# Designing a minibinder against an Aquisalinus pyrophosphokinase

The target was 2-amino-4-hydroxy-6-hydroxymethyldihydropteridine pyrophosphokinase from Aquisalinus, an enzyme of folate biosynthesis.

Target sequence: MIIIALGSNKSFCGQPPGEIIVKAMNALADFGTGQKRSGLYLSPAWPDPSEPPYVNAVTAFDQSHHTPEEMLAALHTIEDGFGRERAYRQNPSLRYAPRTLDLDLIAFHGERRANGPNGLHLPHPALSRRDFVLLPLQDIVPSWQHPESSLSVDEMISALPQVTATRI

The starting design was a helical minibinder of 78 residues.

Starting sequence: SIEEQDARLRERLREMMFAVDDELNQPYPDLDLLDRMLEDIRELLAQMHDPEYAGLVRGAIRQGELMVAHERRRQAAQ

Computed backbone of the complex, before any changes:
Amino acid sequence: MIIIALGSNKSFCGQPPGEIIVKAMNALADFGTGQKRSGLYLSPAWPDPSEPPYVNAVTAFDQSHHTPEEMLAALHTIEDGFGRERAYRQNPSLRYAPRTLDLDLIAFHGERRANGPNGLHLPHPALSRRDFVLLPLQDIVPSWQHPESSLSVDEMISALPQVTATRI
Amino acid sequence: SIEEQDARLRERLREMMFAVDDELNQPYPDLDLLDRMLEDIRELLAQMHDPEYAGLVRGAIRQGELMVAHERRRQAAQ
């Protein structure tokens, strides 16, 4: 399975975060075969809780002609098309502003990357701590197992210290 | 003024909170560093005058502490 997480907490061109997520899933449709799409989840912003809440979702593919590196580059291009601001990335106060669209490559089959080009890490190092990834993932690929730990999605959810994401 | 002090504190607290997130997103987070970073946030937060913002940040500190405890269990199992 190829697994991509989507998040948004800022409107773009009059479109609220939920619409941005759905349109991003449509833009991803040609990236692989057998696309599955989760429903939408609402979660509090982290690490700064004064920011707008996020709408989150997950999509998955059975296969792709992209390499993991090509997939990551294509995800960045889609983010840019939804007005993702990348100016002042070295300035911490601008780095963490609300975002129109975040796309994260969570897993690419059983492939592993550490310190890859463009900061590629596979599987995503934080995925087992993120209820807003695990809950949508459970909806569409409940049989999935973490490539490093072999934990199921259910086991990872059960180990969470708390769950704040809610199905919309 | 109090408002200027709080504005400076908010900027510093934001930087510190995002530094916590950056470390938590590492493949093998430094948990003792994270404990110190969360305590530093708590100490600086004590100077904040805005009670609503302070309440939100206290909630974020508690969430960060839970994440560190979860990660500590994961690392101990390796």

The site on the target included a loop running from P44 to E51, with W46, two central prolines and the acidic D48 and E51. Helical residues R95 and Y96, the stretch from H124 to R130, and a patch around P161 made up most of the rest. The binder faced this surface with its first and third helices.

All structures here were computer models, and every binding outcome was predicted from them rather than measured.

## 1. M17L and Q26R

Together, M17L and Q26R were predicted to improve binding, and both were carried forward. In helix 1, M17 had rested against the target's P47 and D48, whereas leucine kept only P47. Loop residue 26 stayed peripheral, with arginine just grazing the target's P125, and binder E15 gained contact with target Y96. A compact hydrophobic side chain plausibly suited the proline ring, but neither substitution could be credited alone.

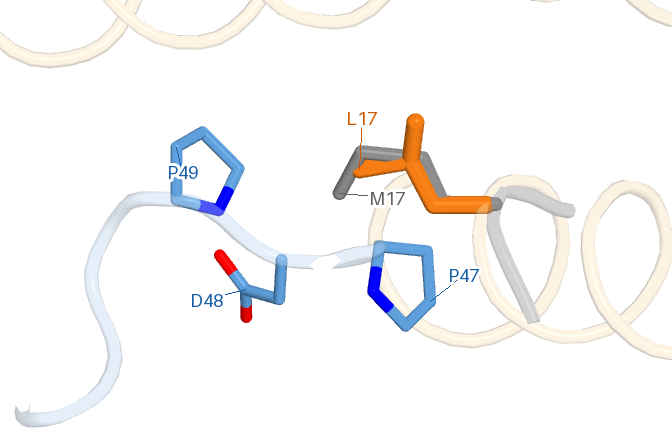
M17L beside target P47, D48 and P49, with the old side chain gray, the new one orange and target residues blue. The close-ups each come from a single predicted structure, whose polar contacts are dashed; some don't hold up in repeat predictions, and the text doesn't count them.

## 2. E71Q

E71Q, in helix 3, underperformed in silico and was dropped. Glutamate had formed a salt bridge with the target's R129, which the similarly sized but neutral glutamine only brushed. Elsewhere, binder D22 lost its salt bridge to target R95, and binder N25 its hydrogen bond to target R130. The result suggested that a negative charge mattered opposite R129.

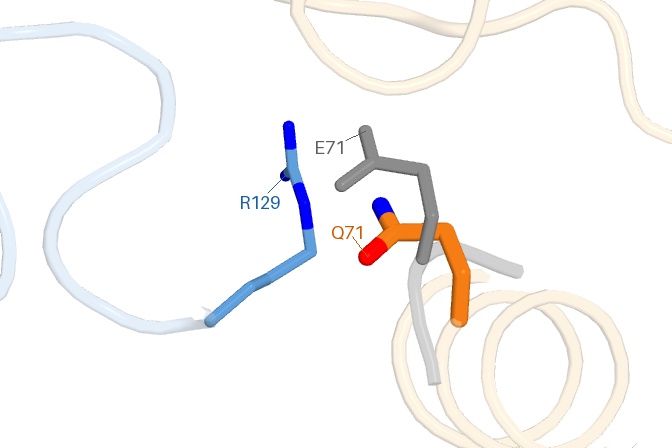
E71Q and the target's R129.

## 3. G64E

G64E was expected to reduce affinity sharply and was not kept. This helix 3 glycine had made only glancing contact with the target's W46, while glutamate lay directly against it. The added contact probably came at the cost of crowding the tryptophan and placing a charge where water could not easily reach it.

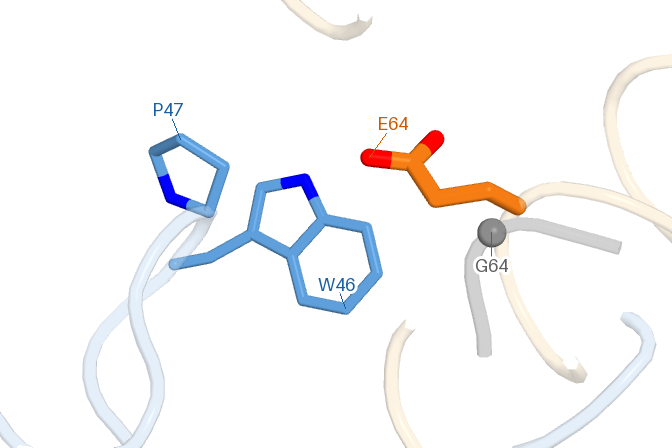
G64E near the target's W46 and P47.

## 4. H70Y

H70Y left predicted binding essentially unchanged, so histidine stayed. In helix 3, H70 had touched the target's R129 and P161 and hydrogen-bonded to the backbone of A159. Tyrosine lay against those same residues but made its hydrogen bond to target S128, apparently an even trade.

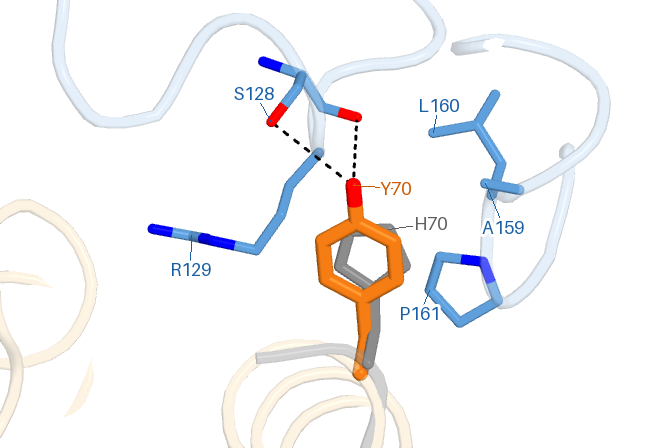
H70Y with target S128, R129, A159, L160 and P161.

## 5. L17W and D21W

The pair L17W and D21W was predicted to impair binding severely and was discarded. Both original helix 1 residues had contacted the target's P47, and D21 had also hydrogen-bonded to target W46. The variant could not be placed reliably on the target, so its contacts were unknown. The tryptophans may have been too bulky for this loop, though their effects could not be separated.

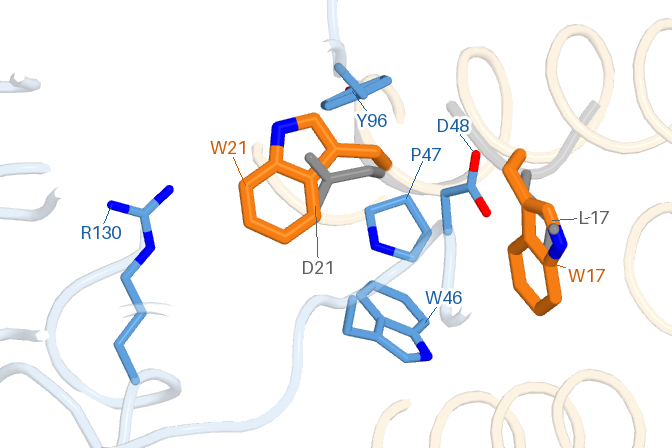
L17W and D21W with target W46, P47, D48, Y96 and R130.

## 6. E71D

E71D outperformed the best design so far in silico and replaced it. Aspartate preserved the salt bridge to the target's R129 with a shorter side chain. Binder R14, L24 and Q63 gained close contact with target D48, R129 and Q162, respectively, while binder P27 left target P125. Taken with E71Q, this suggested that the charge was needed and that a shorter reach let the surfaces settle together better.

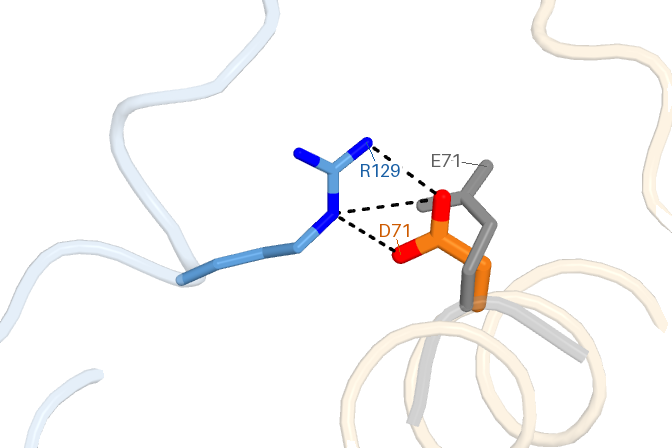
E71D and the target's R129.

## 7. D21S

With D21S, predicted affinity was about the same, and the substitution was not adopted. Serine lost aspartate's hydrogen bond to the target's W46 but remained against W46 and P47. Binder V20 and L24 gained contact with W46, and binder D22 hydrogen-bonded to target Y96, although some other contacts disappeared. The hydrogen bond from position 21 therefore seemed dispensable when the replacement was small.

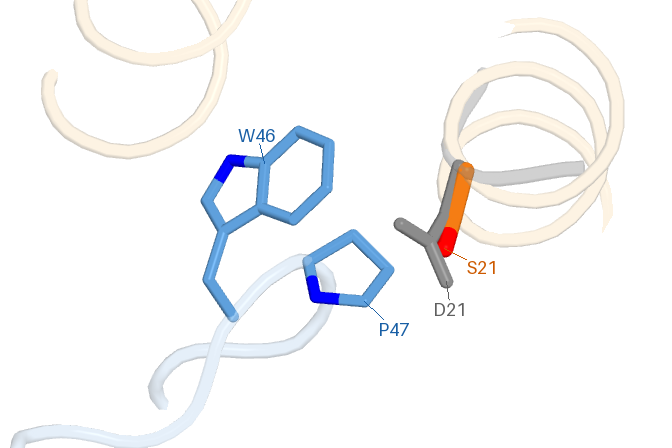
D21S beside the target's W46 and P47.

## 8. R74E

R74E made little difference in silico and was set aside. Near the end of helix 3, arginine had hydrogen-bonded to the target's S128, which glutamate scarcely reached. Binder D71 gained closer contact with target R129. Tolerance of a charge reversal suggested that position 74 contributed little.

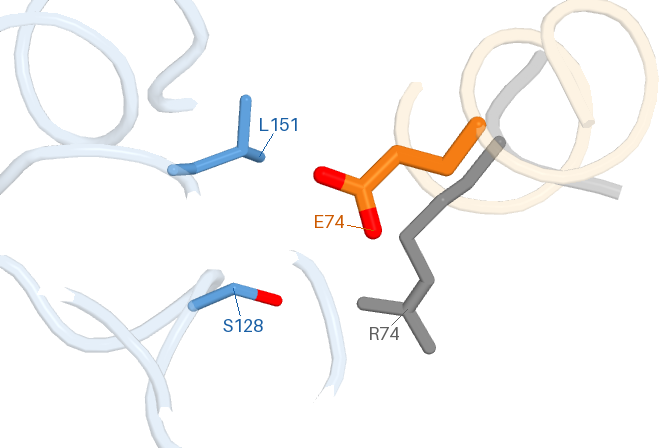
R74E near the target's S128 and L151.

## 9. Q63R

Q63R was expected to enhance affinity and joined M17L, Q26R and E71D in the best design so far. This helix 3 glutamine had contacted the target's W46 and Q162, and arginine retained only W46. Arginine can lay its long chain and positive tip against an aromatic ring, which may have helped, but the contacts alone did not explain the gain.

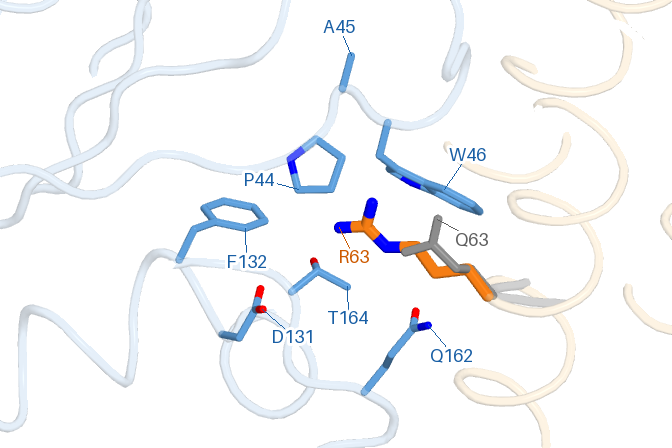
Q63R among target P44, A45, W46, D131, F132, Q162 and T164.

## 10. R14K

Predicted binding held roughly steady with R14K, and arginine was retained. From helix 1, R14 had formed salt bridges with the target's D48 and E51 and a hydrogen bond to the backbone of Y96. Lysine engaged only D48. A positive charge beside D48 may thus have supplied most of what this position offered.

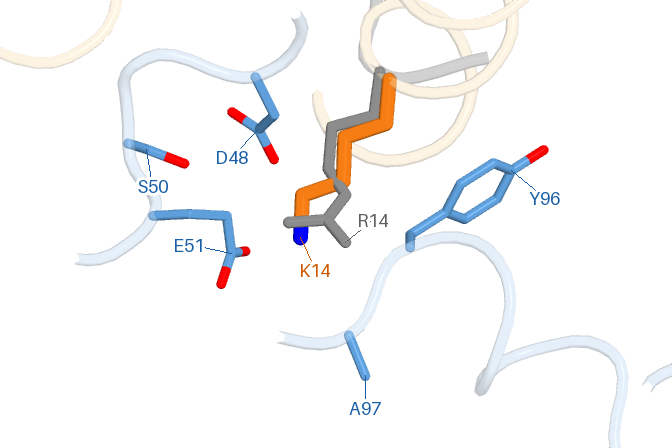
R14K with target D48, S50, E51, Y96 and A97.

## 11. A60L

A60L underperformed by a wide margin in silico and was rejected. The alanine in helix 3 had sat against the target's P49, and with leucine no dependable bound arrangement emerged. The likely explanation was a close fit that accepted a methyl group but had no room for a larger side chain, even a hydrophobic one.

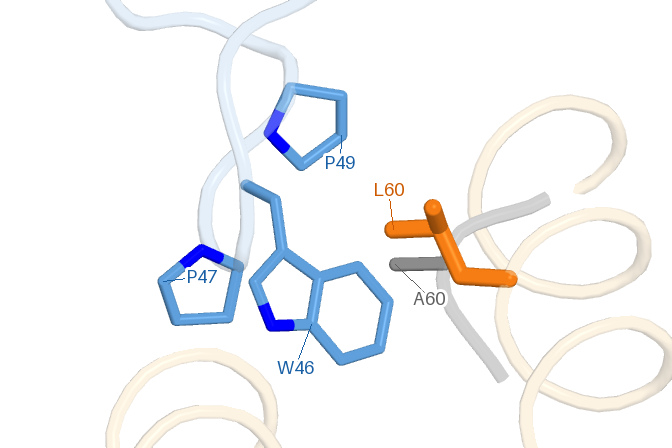
A60L near the target's W46, P47 and P49.

## 12. R26K

R26K had no clear effect on predicted affinity and was not carried forward. Both side chains made only marginal contact with the target's P125, consistent with a loop position at the rim of the interface. Since both were positive, this round did not test whether the charge itself helped.

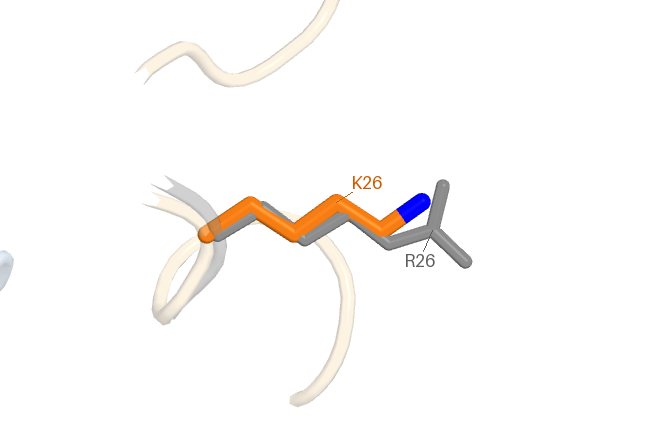
R26K, with no target residue close enough to be drawn.

## 13. L56N and A60H

Combining L56N and A60H in helix 3 was predicted to impair binding greatly, and neither was kept. Leucine had covered the target's P49 and S50, whereas asparagine touched only P49. Histidine extended beyond alanine's P49 contact to target W46 and P47 and hydrogen-bonded to the backbone of A45. As with A60L, extra bulk at position 60 may have disturbed the fit, though losing the hydrophobic leucine could also have contributed.

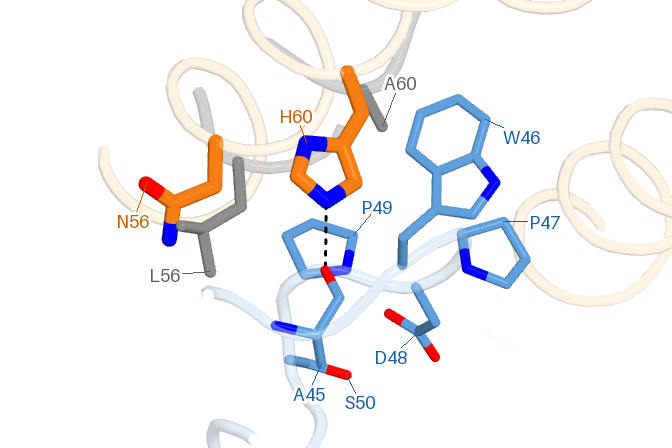
L56N and A60H along the target loop from A45 to S50.

## 14. L17Y and G64H

L17Y with G64H was expected to reduce affinity drastically, and the pair was dropped. L17 had rested on the target's P47 and G64 had skimmed target W46, but the variant's position on the target was too uncertain to show new contacts. Crowding of this loop would fit rounds 3 and 5 as well, although either substitution, or both, could have been responsible.

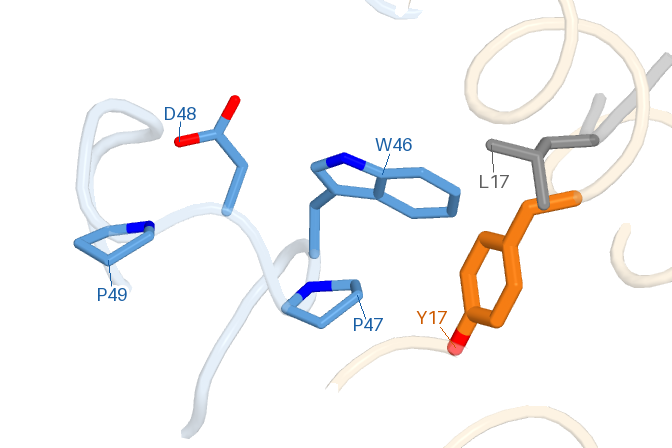
L17Y beside the target's W46, P47, D48 and P49.

## 15. R74H

R74H performed much like the best design so far in silico and was not adopted. By this point, arginine only skirted the target's S128, S149 and L151, and histidine made no consistent contact at all. Together with R74E, this pointed to a position with little role in the interface.

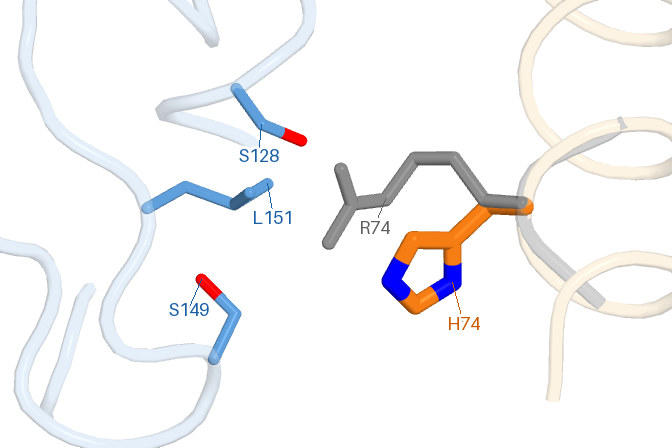
R74H with the target's S128, S149 and L151.

## 16. F18Y

F18Y was predicted to be roughly neutral for binding, so phenylalanine remained. Both rings, projecting from helix 1, lay against the target's P47 and Y96. Binder R14 exchanged its hydrogen bond to the Y96 backbone for simple contact with that residue. The shared aromatic ring seemed to do the work, with no evident benefit from the hydroxyl.

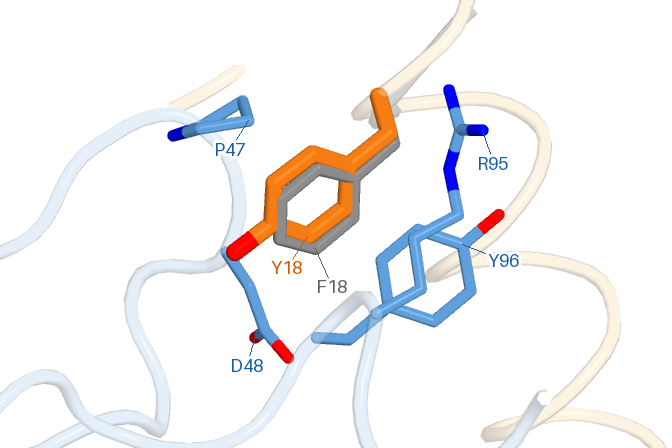
F18Y among the target's P47, D48, R95 and Y96.

## 17. H70W

H70W was predicted to impair binding and was not kept. Histidine had by then been resting against the target's S128 and P161. Tryptophan added contact with target R129 and L160 and a hydrogen bond to the A159 backbone, so the contacts did not account for the loss. Since tyrosine had been tolerated, the larger fused ring may have exceeded the comfortable space.

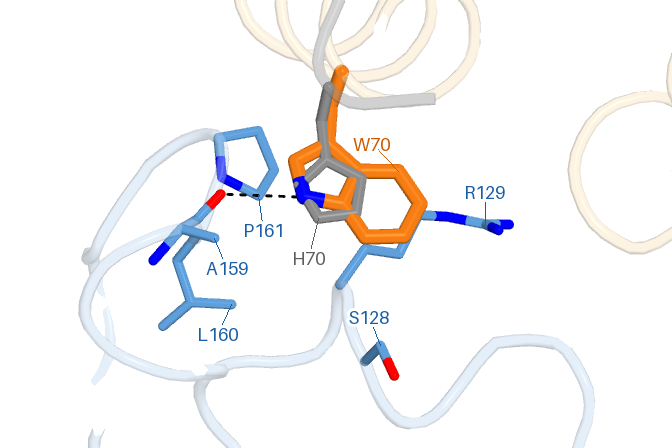
H70W with target S128, R129, A159, L160 and P161.

## The final design and what the target favored

The best design overall came from round 9 and carried M17L, Q26R, Q63R and E71D. It far outperformed the starting design in silico, and its interface was modelled with confidence.

Final sequence: SIEEQDARLRERLREMLFAVDDELNRPYPDLDLLDRMLEDIRELLAQMHDPEYAGLVRGAIRRGELMVAHDRRRQAAQ

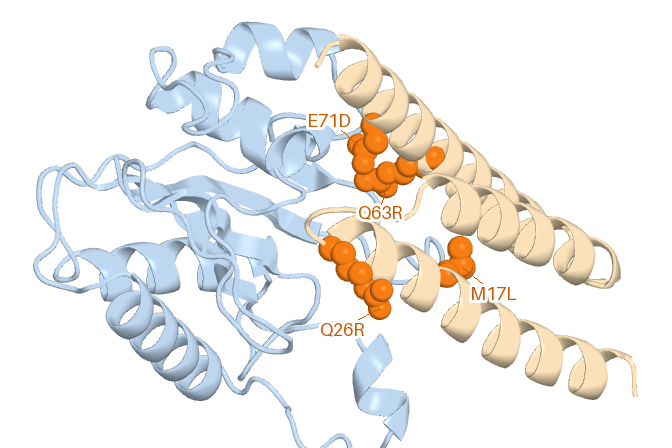
The final complex, with the target pale blue, the binder pale orange and side chains that differ from the start shown as orange spheres.

The predictions favored a close fit around the target's W46, P47 and P49. On the binder, that meant leucine at 17, phenylalanine or tyrosine at 18, a small aspartate or serine at 21, and arginine at 63 against W46. Alanine at 60 and glycine at 64 were best left small, with L56 covering target P49 and S50. Every variant that enlarged 60 or 64, or put an aromatic ring at 17, was predicted to bind far more weakly, although only A60L and G64E were tested singly.

Opposite the target's R129, the predictions favored an acid at binder position 71, with aspartate ahead of glutamate. Either arginine or lysine served at 14, facing target D48. Binder L24 and N25 also engaged target R129 and R130 but were never varied. Position 70 accepted histidine or tyrosine, while 74 tolerated both replacements tried and 26 accepted either arginine or lysine. The changes to avoid, according to the models, were neutralizing 71, placing tryptophan at 70, and crowding the W46 loop, where additional contacts did not guarantee stronger predicted binding.